Student: A leucine on a loop flanks the helical site we are looking at on inosine-5-monophosphate dehydrogenase.

The target sequence is: MVITGKIIREMRKEAELSQKRLAELVGVTQAHIAKIENERVNPRLSTVNRIMAVLSRSSIVPCRKVMKRKIISLKPEDSLIDAANLMRSAEISQIPIMDKGLCVGSITDKGLIRQLGGSMRKMRVREMMERPFPIIPADDSVEIAKGLLEHYQAVLVSERGKIAGIITKSDLLALMK

The starting minibinder is: MPRSERSEEVLEKALRLYKEYLENGNSPDNDDIVEELERIASGLLRRIKRNSGADKDEIDIIEFLAWLFEKRRRRRRRQ

The predicted pose of the binder on its target:
């Protein structure tokens, strides 16, 4: 949480921005950015906050770069046995329920477990499916997907008005190594 | 013998290994379905033994339960 001029310079370079371009985006002079980076001035907190906001936006990793394009799904009319078999064979713990290109619900291993004590054989996915996964644009930052994954098992990603991919916590952890 | 008896043996093994995993001081998941899962598995095994076998759907459920126990036991615990 310590922000120094050296850190600002490294973040600017990582964002592939010139001092001039950063200055334009922040609303200060290029010379002022140079002095801040070389620690020749003690900038106002408001100036540092604007710099950090610009640099954070410029380091966006879009969802299209991390999403899986193969979406393993079920239909509302599929059986809960179909869901159990698919979870095991594909080694997944959550499945979007798709109808006519739209996500109309979801099913998780925990939700399925709760049905195993009952008459699971006759139930269709639509009778116990949970809320649909959220959908975000492919150009949105992965950070938005991370926030949603605190509350949802998966996030769907749209491109050109169609669902084009899916992101899970496991997918994000594999990228972070 | 690739029938219900084989699937029963797989589930019994998975359940035994999971119980050993817990007895070795490993923590269950922080959700409350573990006891329910064990109860469902034990009940299914008892019913199948009483009926001298499992139908196709019951075999699929057994294999799903075994997979769930194995997945929860294999959850990486890095100190």
């Amino acid at each position: 949480m310590v922000i120094t001029g050296k850190i600002i310079r490294e973040m600017r370079k990582e964002a592939e921005l010139s001092q001039k371009r950063l200055a334009e985006l922040v609303g200060v002079t290029q010379a002022h950015i140079a002095k801040i980076e070389n620690e020749r001035v003690n900038p106002r907190l408001s100036t540092v906050n604007r710099i950090m906001a610009v640099l954070s936006r410029s380091s966006i990793v879009p969802c299209r770069k991390v999403m899986k394009r193969k979406i393993i799904s079920l239909k509302p009319e599929d059986s809960l046995i179909d869901a159990a078999n698919l979870m095991r064979s594909a080694e997944i713990s959550q499945i979007p329920i798709m109808d006519k290109g739209l996500c109309v619900g979801s099913i998780t291993d925990k939700g399925l477990i709760r049905q195993l004590g009952g008459s699971m054989r006759k139930m269709r996915v639509r009778e116990m499916m949970e809320r649909p996964f959220p959908i975000i644009p492919a150009d949105d930052s992965v950070e938005i997907a991370k926030g949603l994954l605190e509350h949802y098992q998966a996030v769907l990603v749209s491109e050109r008005g169609k669902i084009a991919g899916i992101i899970t916590k496991s997918d994000l952890l594999a990228l972070m190594k | 013998m690739p029938r219900s008896e084989r699937s029963e043996e797989v589930l019994e093994k998975a359940l035994r290994l999971y119980k050993e995993y817990l007895e070795n001081g490993n923590s269950p998941d922080n959700d409350d379905i573990v006891e329910e899962l064990e109860r469902i598995a034990s009940g299914l095994l008892r019913r199948i033994k009483r009926n001298s076998g499992a139908d196709k759907d019951e075999i699929d459920i057994i294999e799903f339960l075994a997979w769930l126990f194995e997945k929860r036991r294999r959850r990486r615990r890095r100190q």

How do they meet?

Tutor: That leucine is the target's Leu116. The binder's third helix runs along the site, with Phe64 against the target's Ala84, Met87, Leu112 and Leu116. From its second helix, Asp31 forms a salt bridge with Lys110, Leu37 touches Ile113, and Ile40 touches Leu116. Throughout, residues numbered above 80 are the target's and the rest are the binder's. All structures and binding effects here are computed, not measured.

Student: What does Y18S do?

Tutor: It is predicted to destabilize the complex. Tyr18, in the first helix, has no lasting contact, and serine only grazes Ile113. Nearby, Leu15 reaches Leu116 and Leu22 reaches Lys110 and Ile113, but Asp31, Leu37 and Ile40 lose their partners, apparently a poor trade.

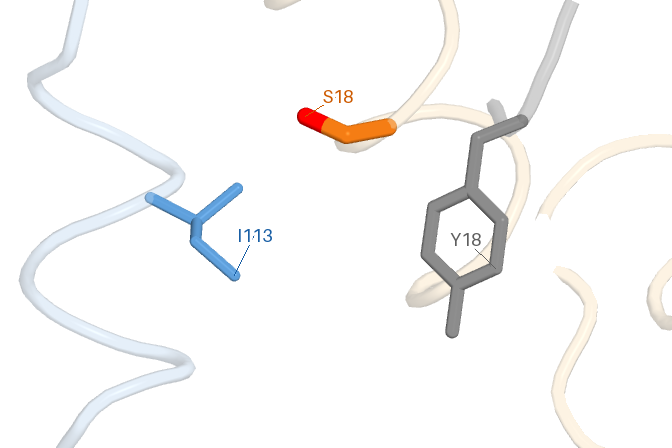
Y18S near target Ile113, with the old binder overlaid on the new pose, the old side chain gray, the new one orange and target residues blue. These views use one predicted model apiece and draw its polar contacts as dashes; a bond that most other predictions lack is treated as absent in the text.

Student: And S4K+E58V+R72H?

Tutor: Destabilization is the prediction. Valine cannot keep Glu58's salt bridge to Arg121, although Glu8 forms one instead. Positions 4 and 72 stay unengaged, and the same second-helix contacts go. No single mutation can be blamed.

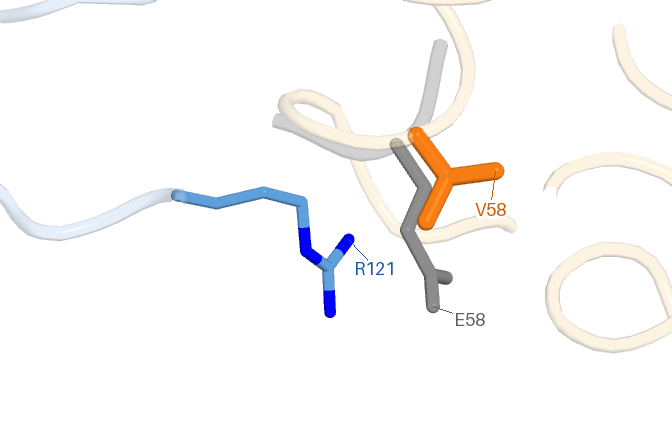
E58V beside target Arg121.

Student: What about L22V+K56P+D60S?

Tutor: This variant is predicted to destabilize the complex. Ser60 keeps Asp60's hydrogen bond to Asn85 but not its packing against Ile81 and Asn85. Positions 22 and 56 make no regular contact before or after, and Asp31, Leu37 and Ile40 again let go.

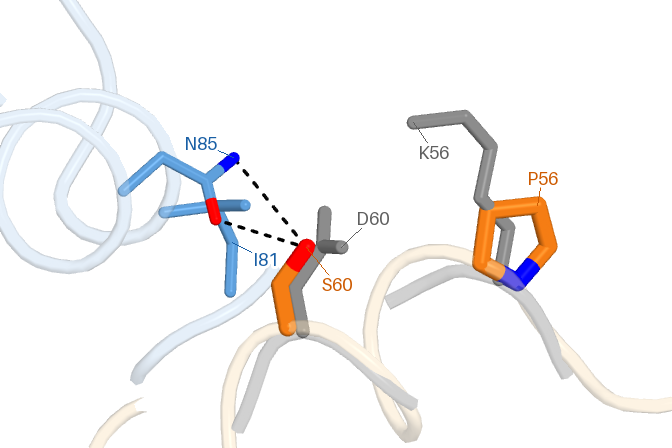
D60S and K56P with target Ile81 and Asn85.

Student: How does S27L fare?

Tutor: The complex is predicted to be less stable. Neither side chain at this loop position engages the target, yet the binder moves, losing Asp31's salt bridge and Leu37's contact with Ile113. The effect seems indirect.

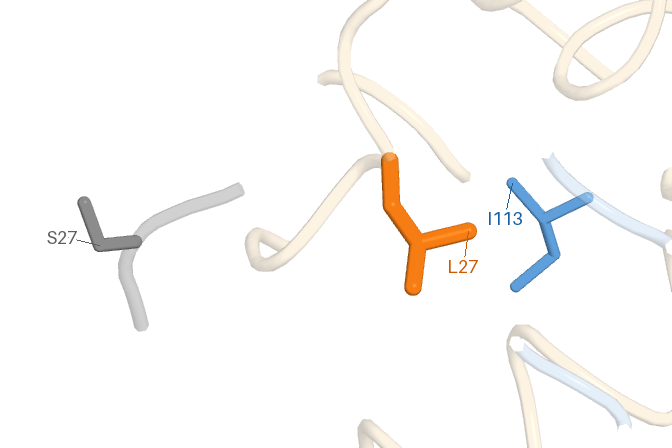
S27L and target Ile113, with the old binder overlaid on the new pose.

Student: And R47L?

Tutor: It too is predicted to destabilize the complex. Position 47, in the second helix, stays off the target, so the contacts do not explain why Asp31, Leu37 and Ile40 disengage.

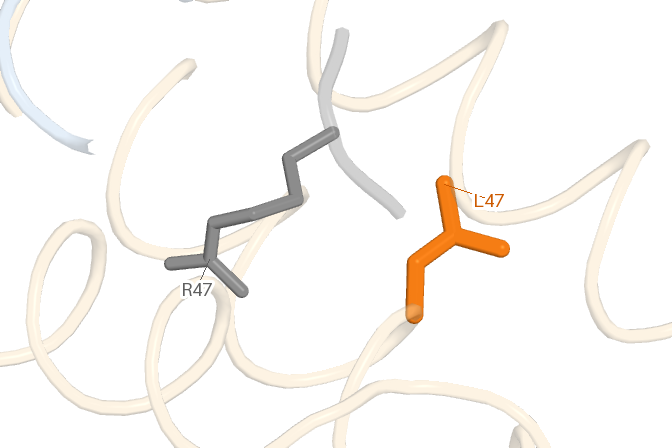
R47L, with the old binder overlaid on the new pose and no target residue close enough to draw.

Student: What happens with K71R?

Tutor: Predicted stability is about unchanged. Lys71, in the third helix, has a hydrogen bond to Ser93 and a salt bridge to Asp109. Arginine keeps the positive charge and only the bridge.

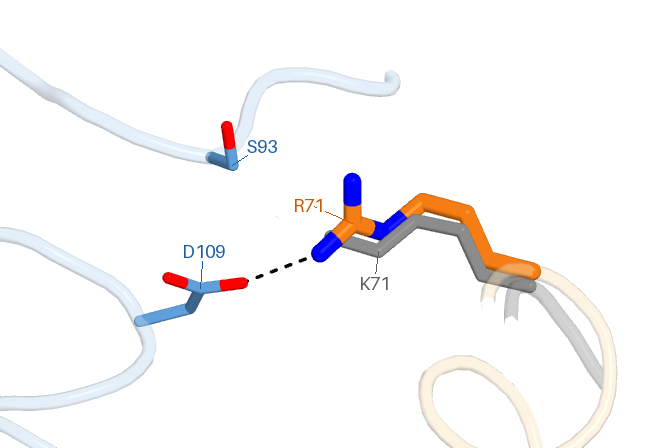
K71R with target Ser93 and Asp109.

Student: And K71V?

Tutor: That is also predicted to be neutral, although valine gives up both interactions. They probably contribute little, perhaps because water competes for these polar groups. The starting design remains the incumbent.

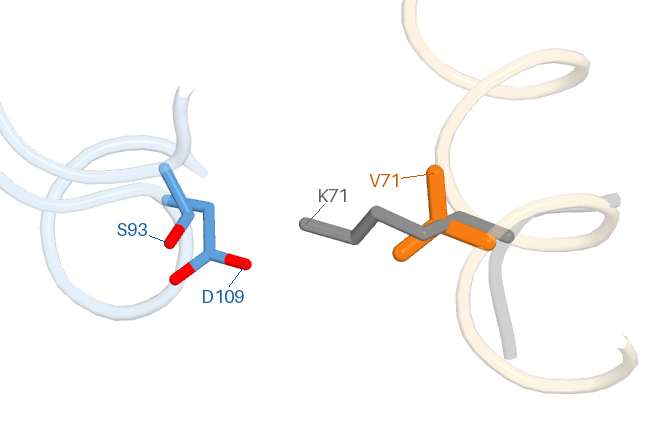
K71V with target Ser93 and Asp109.

Student: What does D31P+E63R+L68A give?

Tutor: A complex predicted to be destabilized. Pro31 abandons Lys110. Arg63 still lies against Arg88, but a like charge replaces Glu63's salt bridge. Ala68 just brushes Ile113, whereas leucine packed against it and Asp109. The binder shifts, and new contacts from Phe64 and Trp67 seem not to compensate. Any of these mutations could contribute.

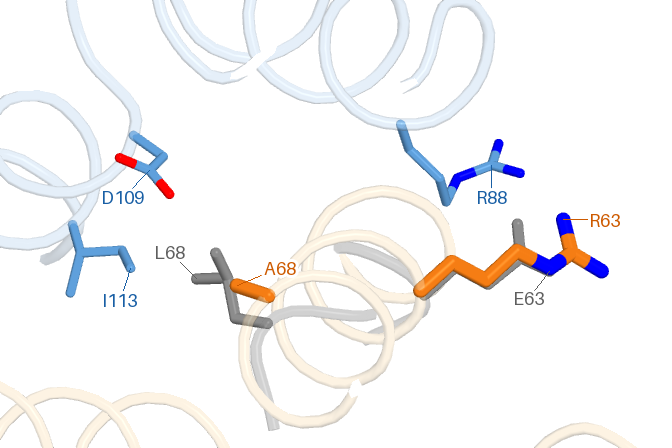
E63R and L68A with target Arg88, Asp109 and Ile113.

Student: What about F64H?

Tutor: It is predicted to destabilize the complex severely, and the binder can no longer be placed reliably. Phenylalanine sits among nonpolar Ala84, Met87, Leu112 and Leu116. Histidine is smaller and polar, and that patch probably offers its ring nitrogens little in return for shedding water.

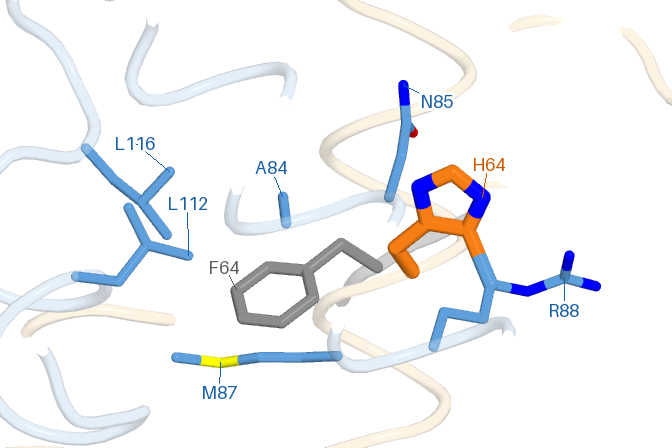
F64H among target Ala84, Asn85, Met87, Arg88, Leu112 and Leu116.

Student: And L15I+Y18S+D60S?

Tutor: Together they are predicted to stabilize the complex, so this becomes the incumbent. The binder repositions and its first helix engages. Ile15 rests against Leu116, where Leu15 had no stable contact, and Ser18 grazes Ile113 and Leu116. Lys19 lies against Leu116 and hydrogen-bonds to its backbone, while Leu22 meets Lys110. Ser60 keeps the bond to Asn85 but sheds aspartate's packing, and Asp31, Leu37 and Ile40 let go.

Y18S alone was unfavorable and also gave up those second-helix contacts, so the first helix may replace them better here. The gain belongs to the combination, since neither L15I nor D60S is isolated.

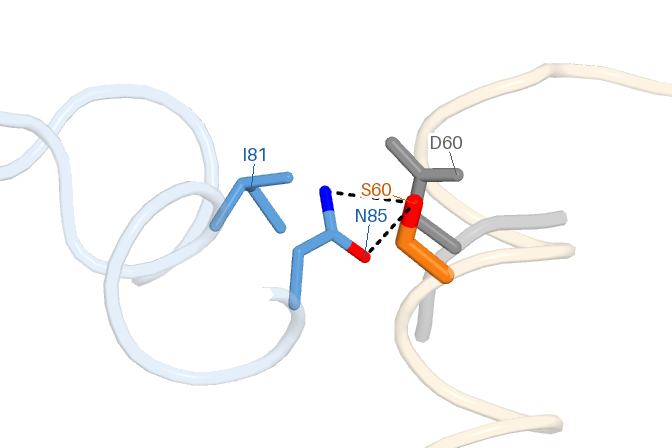
D60S with target Ile81 and Asn85.

Student: On that incumbent, what does A41G do?

Tutor: It leaves predicted stability much the same and is not kept. Position 41, in the second helix, is off the interface either way. Elsewhere contacts reshuffle, with Lys19 trading its packing against Leu116 for Ile113 and Arg114.

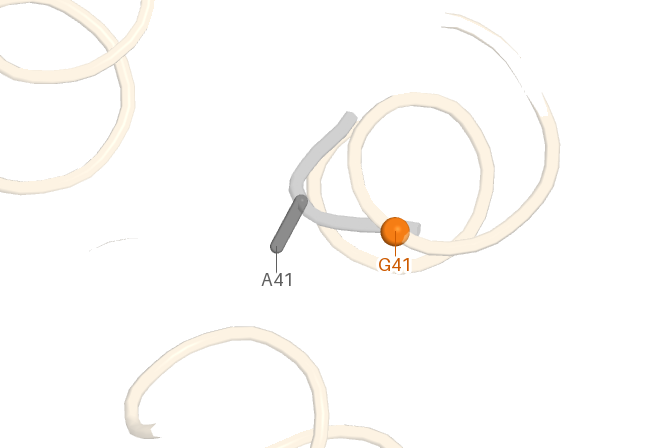
A41G, with no target residue close enough to draw.

Student: And L22V?

Tutor: This mutation is predicted to stabilize the complex and is carried forward. Valine touches Lys110, Ile113 and Arg114 just as leucine does, while Lys19 gains contact with Ile113 and Arg114. A shorter side chain may let the first helix settle closer. In the earlier variant containing L22V, position 22 was off the target and other mutations came along.

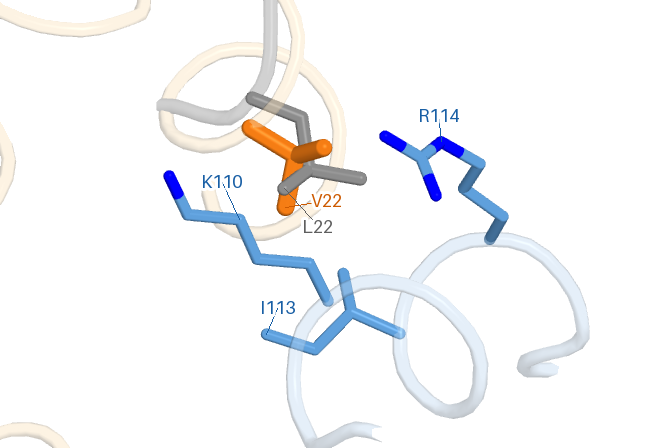
L22V with target Lys110, Ile113 and Arg114.

Student: What about K19L?

Tutor: The prediction is that it destabilizes the complex. Lysine lies along Ile113, Arg114 and Leu116 and hydrogen-bonds to the Leu116 backbone, whereas leucine retains only Arg114. The position seems to suit a long, flexible chain with a polar tip.

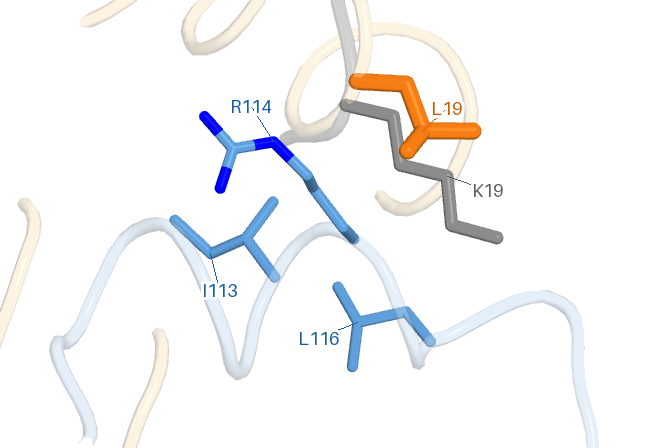
K19L with target Ile113, Arg114 and Leu116.

Student: And V22W?

Tutor: A large destabilization is predicted. Tryptophan keeps Lys110 and Ile113 but exchanges Arg114 for Asp109. The binder's Arg72 loses its salt bridge to Asp109, although Glu58 gains one to Arg121. With valine ahead of leucine and tryptophan far behind, bulk probably interferes with the fit here.

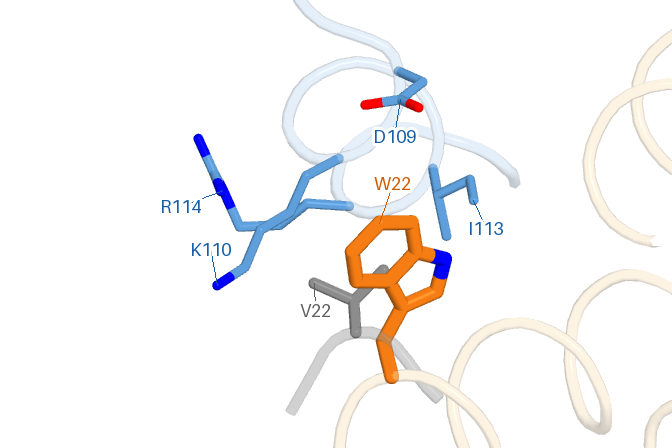
V22W with target Asp109, Lys110, Ile113 and Arg114.

Student: How does I48L fare?

Tutor: No real change in stability is predicted, and it is not kept. These similar side chains both stay clear of the target at this second-helix position.

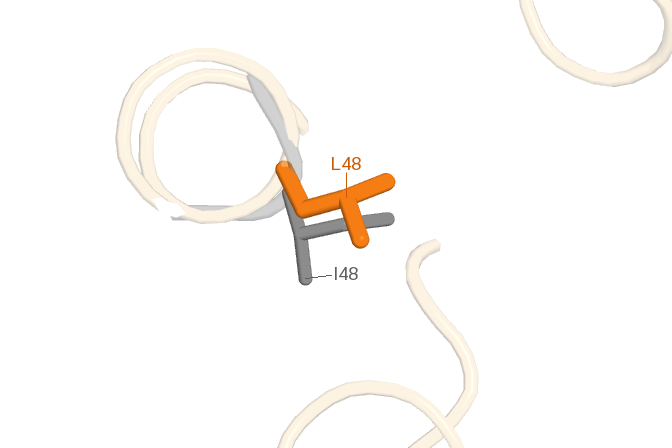
I48L, with no target residue close enough to draw.

Student: Which design comes out best?

Tutor: L15I+Y18S+L22V+D60S. It is predicted to form a far more stable complex than the start, with a confidently modelled interface.

Its sequence is: MPRSERSEEVLEKAIRLSKEYVENGNSPDNDDIVEELERIASGLLRRIKRNSGADKDEISIIEFLAWLFEKRRRRRRRQ

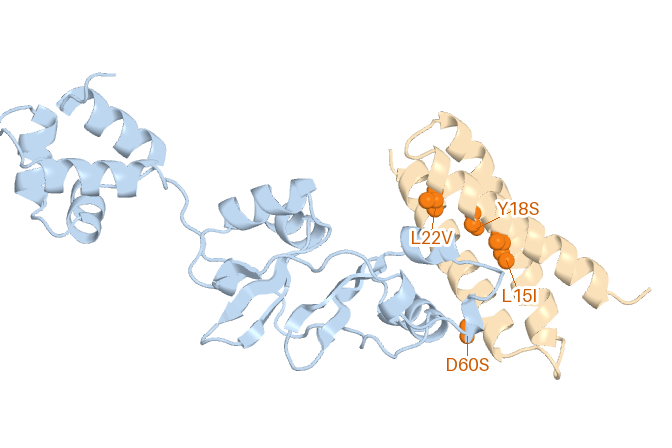
The final complex, with the target pale blue, the binder pale orange and side chains that differ from the start as orange spheres.

Student: So what does this target want from a binder?

Tutor: The predictions favor a large nonpolar ring at binder position 64, against the target's Ala84, Met87 and Leu112. Around it, Ile61 covers Ile81 and Met120, Leu65 meets Leu116, and Trp67 lies against Met87, Arg88 and Glu91. Polar contacts complete the interface: Asp55 with Arg121, Ser60 with Asn85, Glu63 with Arg88 and Arg72 with Asp109. None of these supporting positions is varied alone.

On the first helix, the predictions favor compact valine at 22 and lysine at 19 to reach the Leu116 backbone, in a setting with isoleucine at 15 and serine at 18. Positions 41, 48 and 71 tolerate the substitutions tried. The predictions argue against histidine at 64, bulk at 22 and leucine at 19, and against assuming that positions away from the target, such as 27 and 47, are free to change.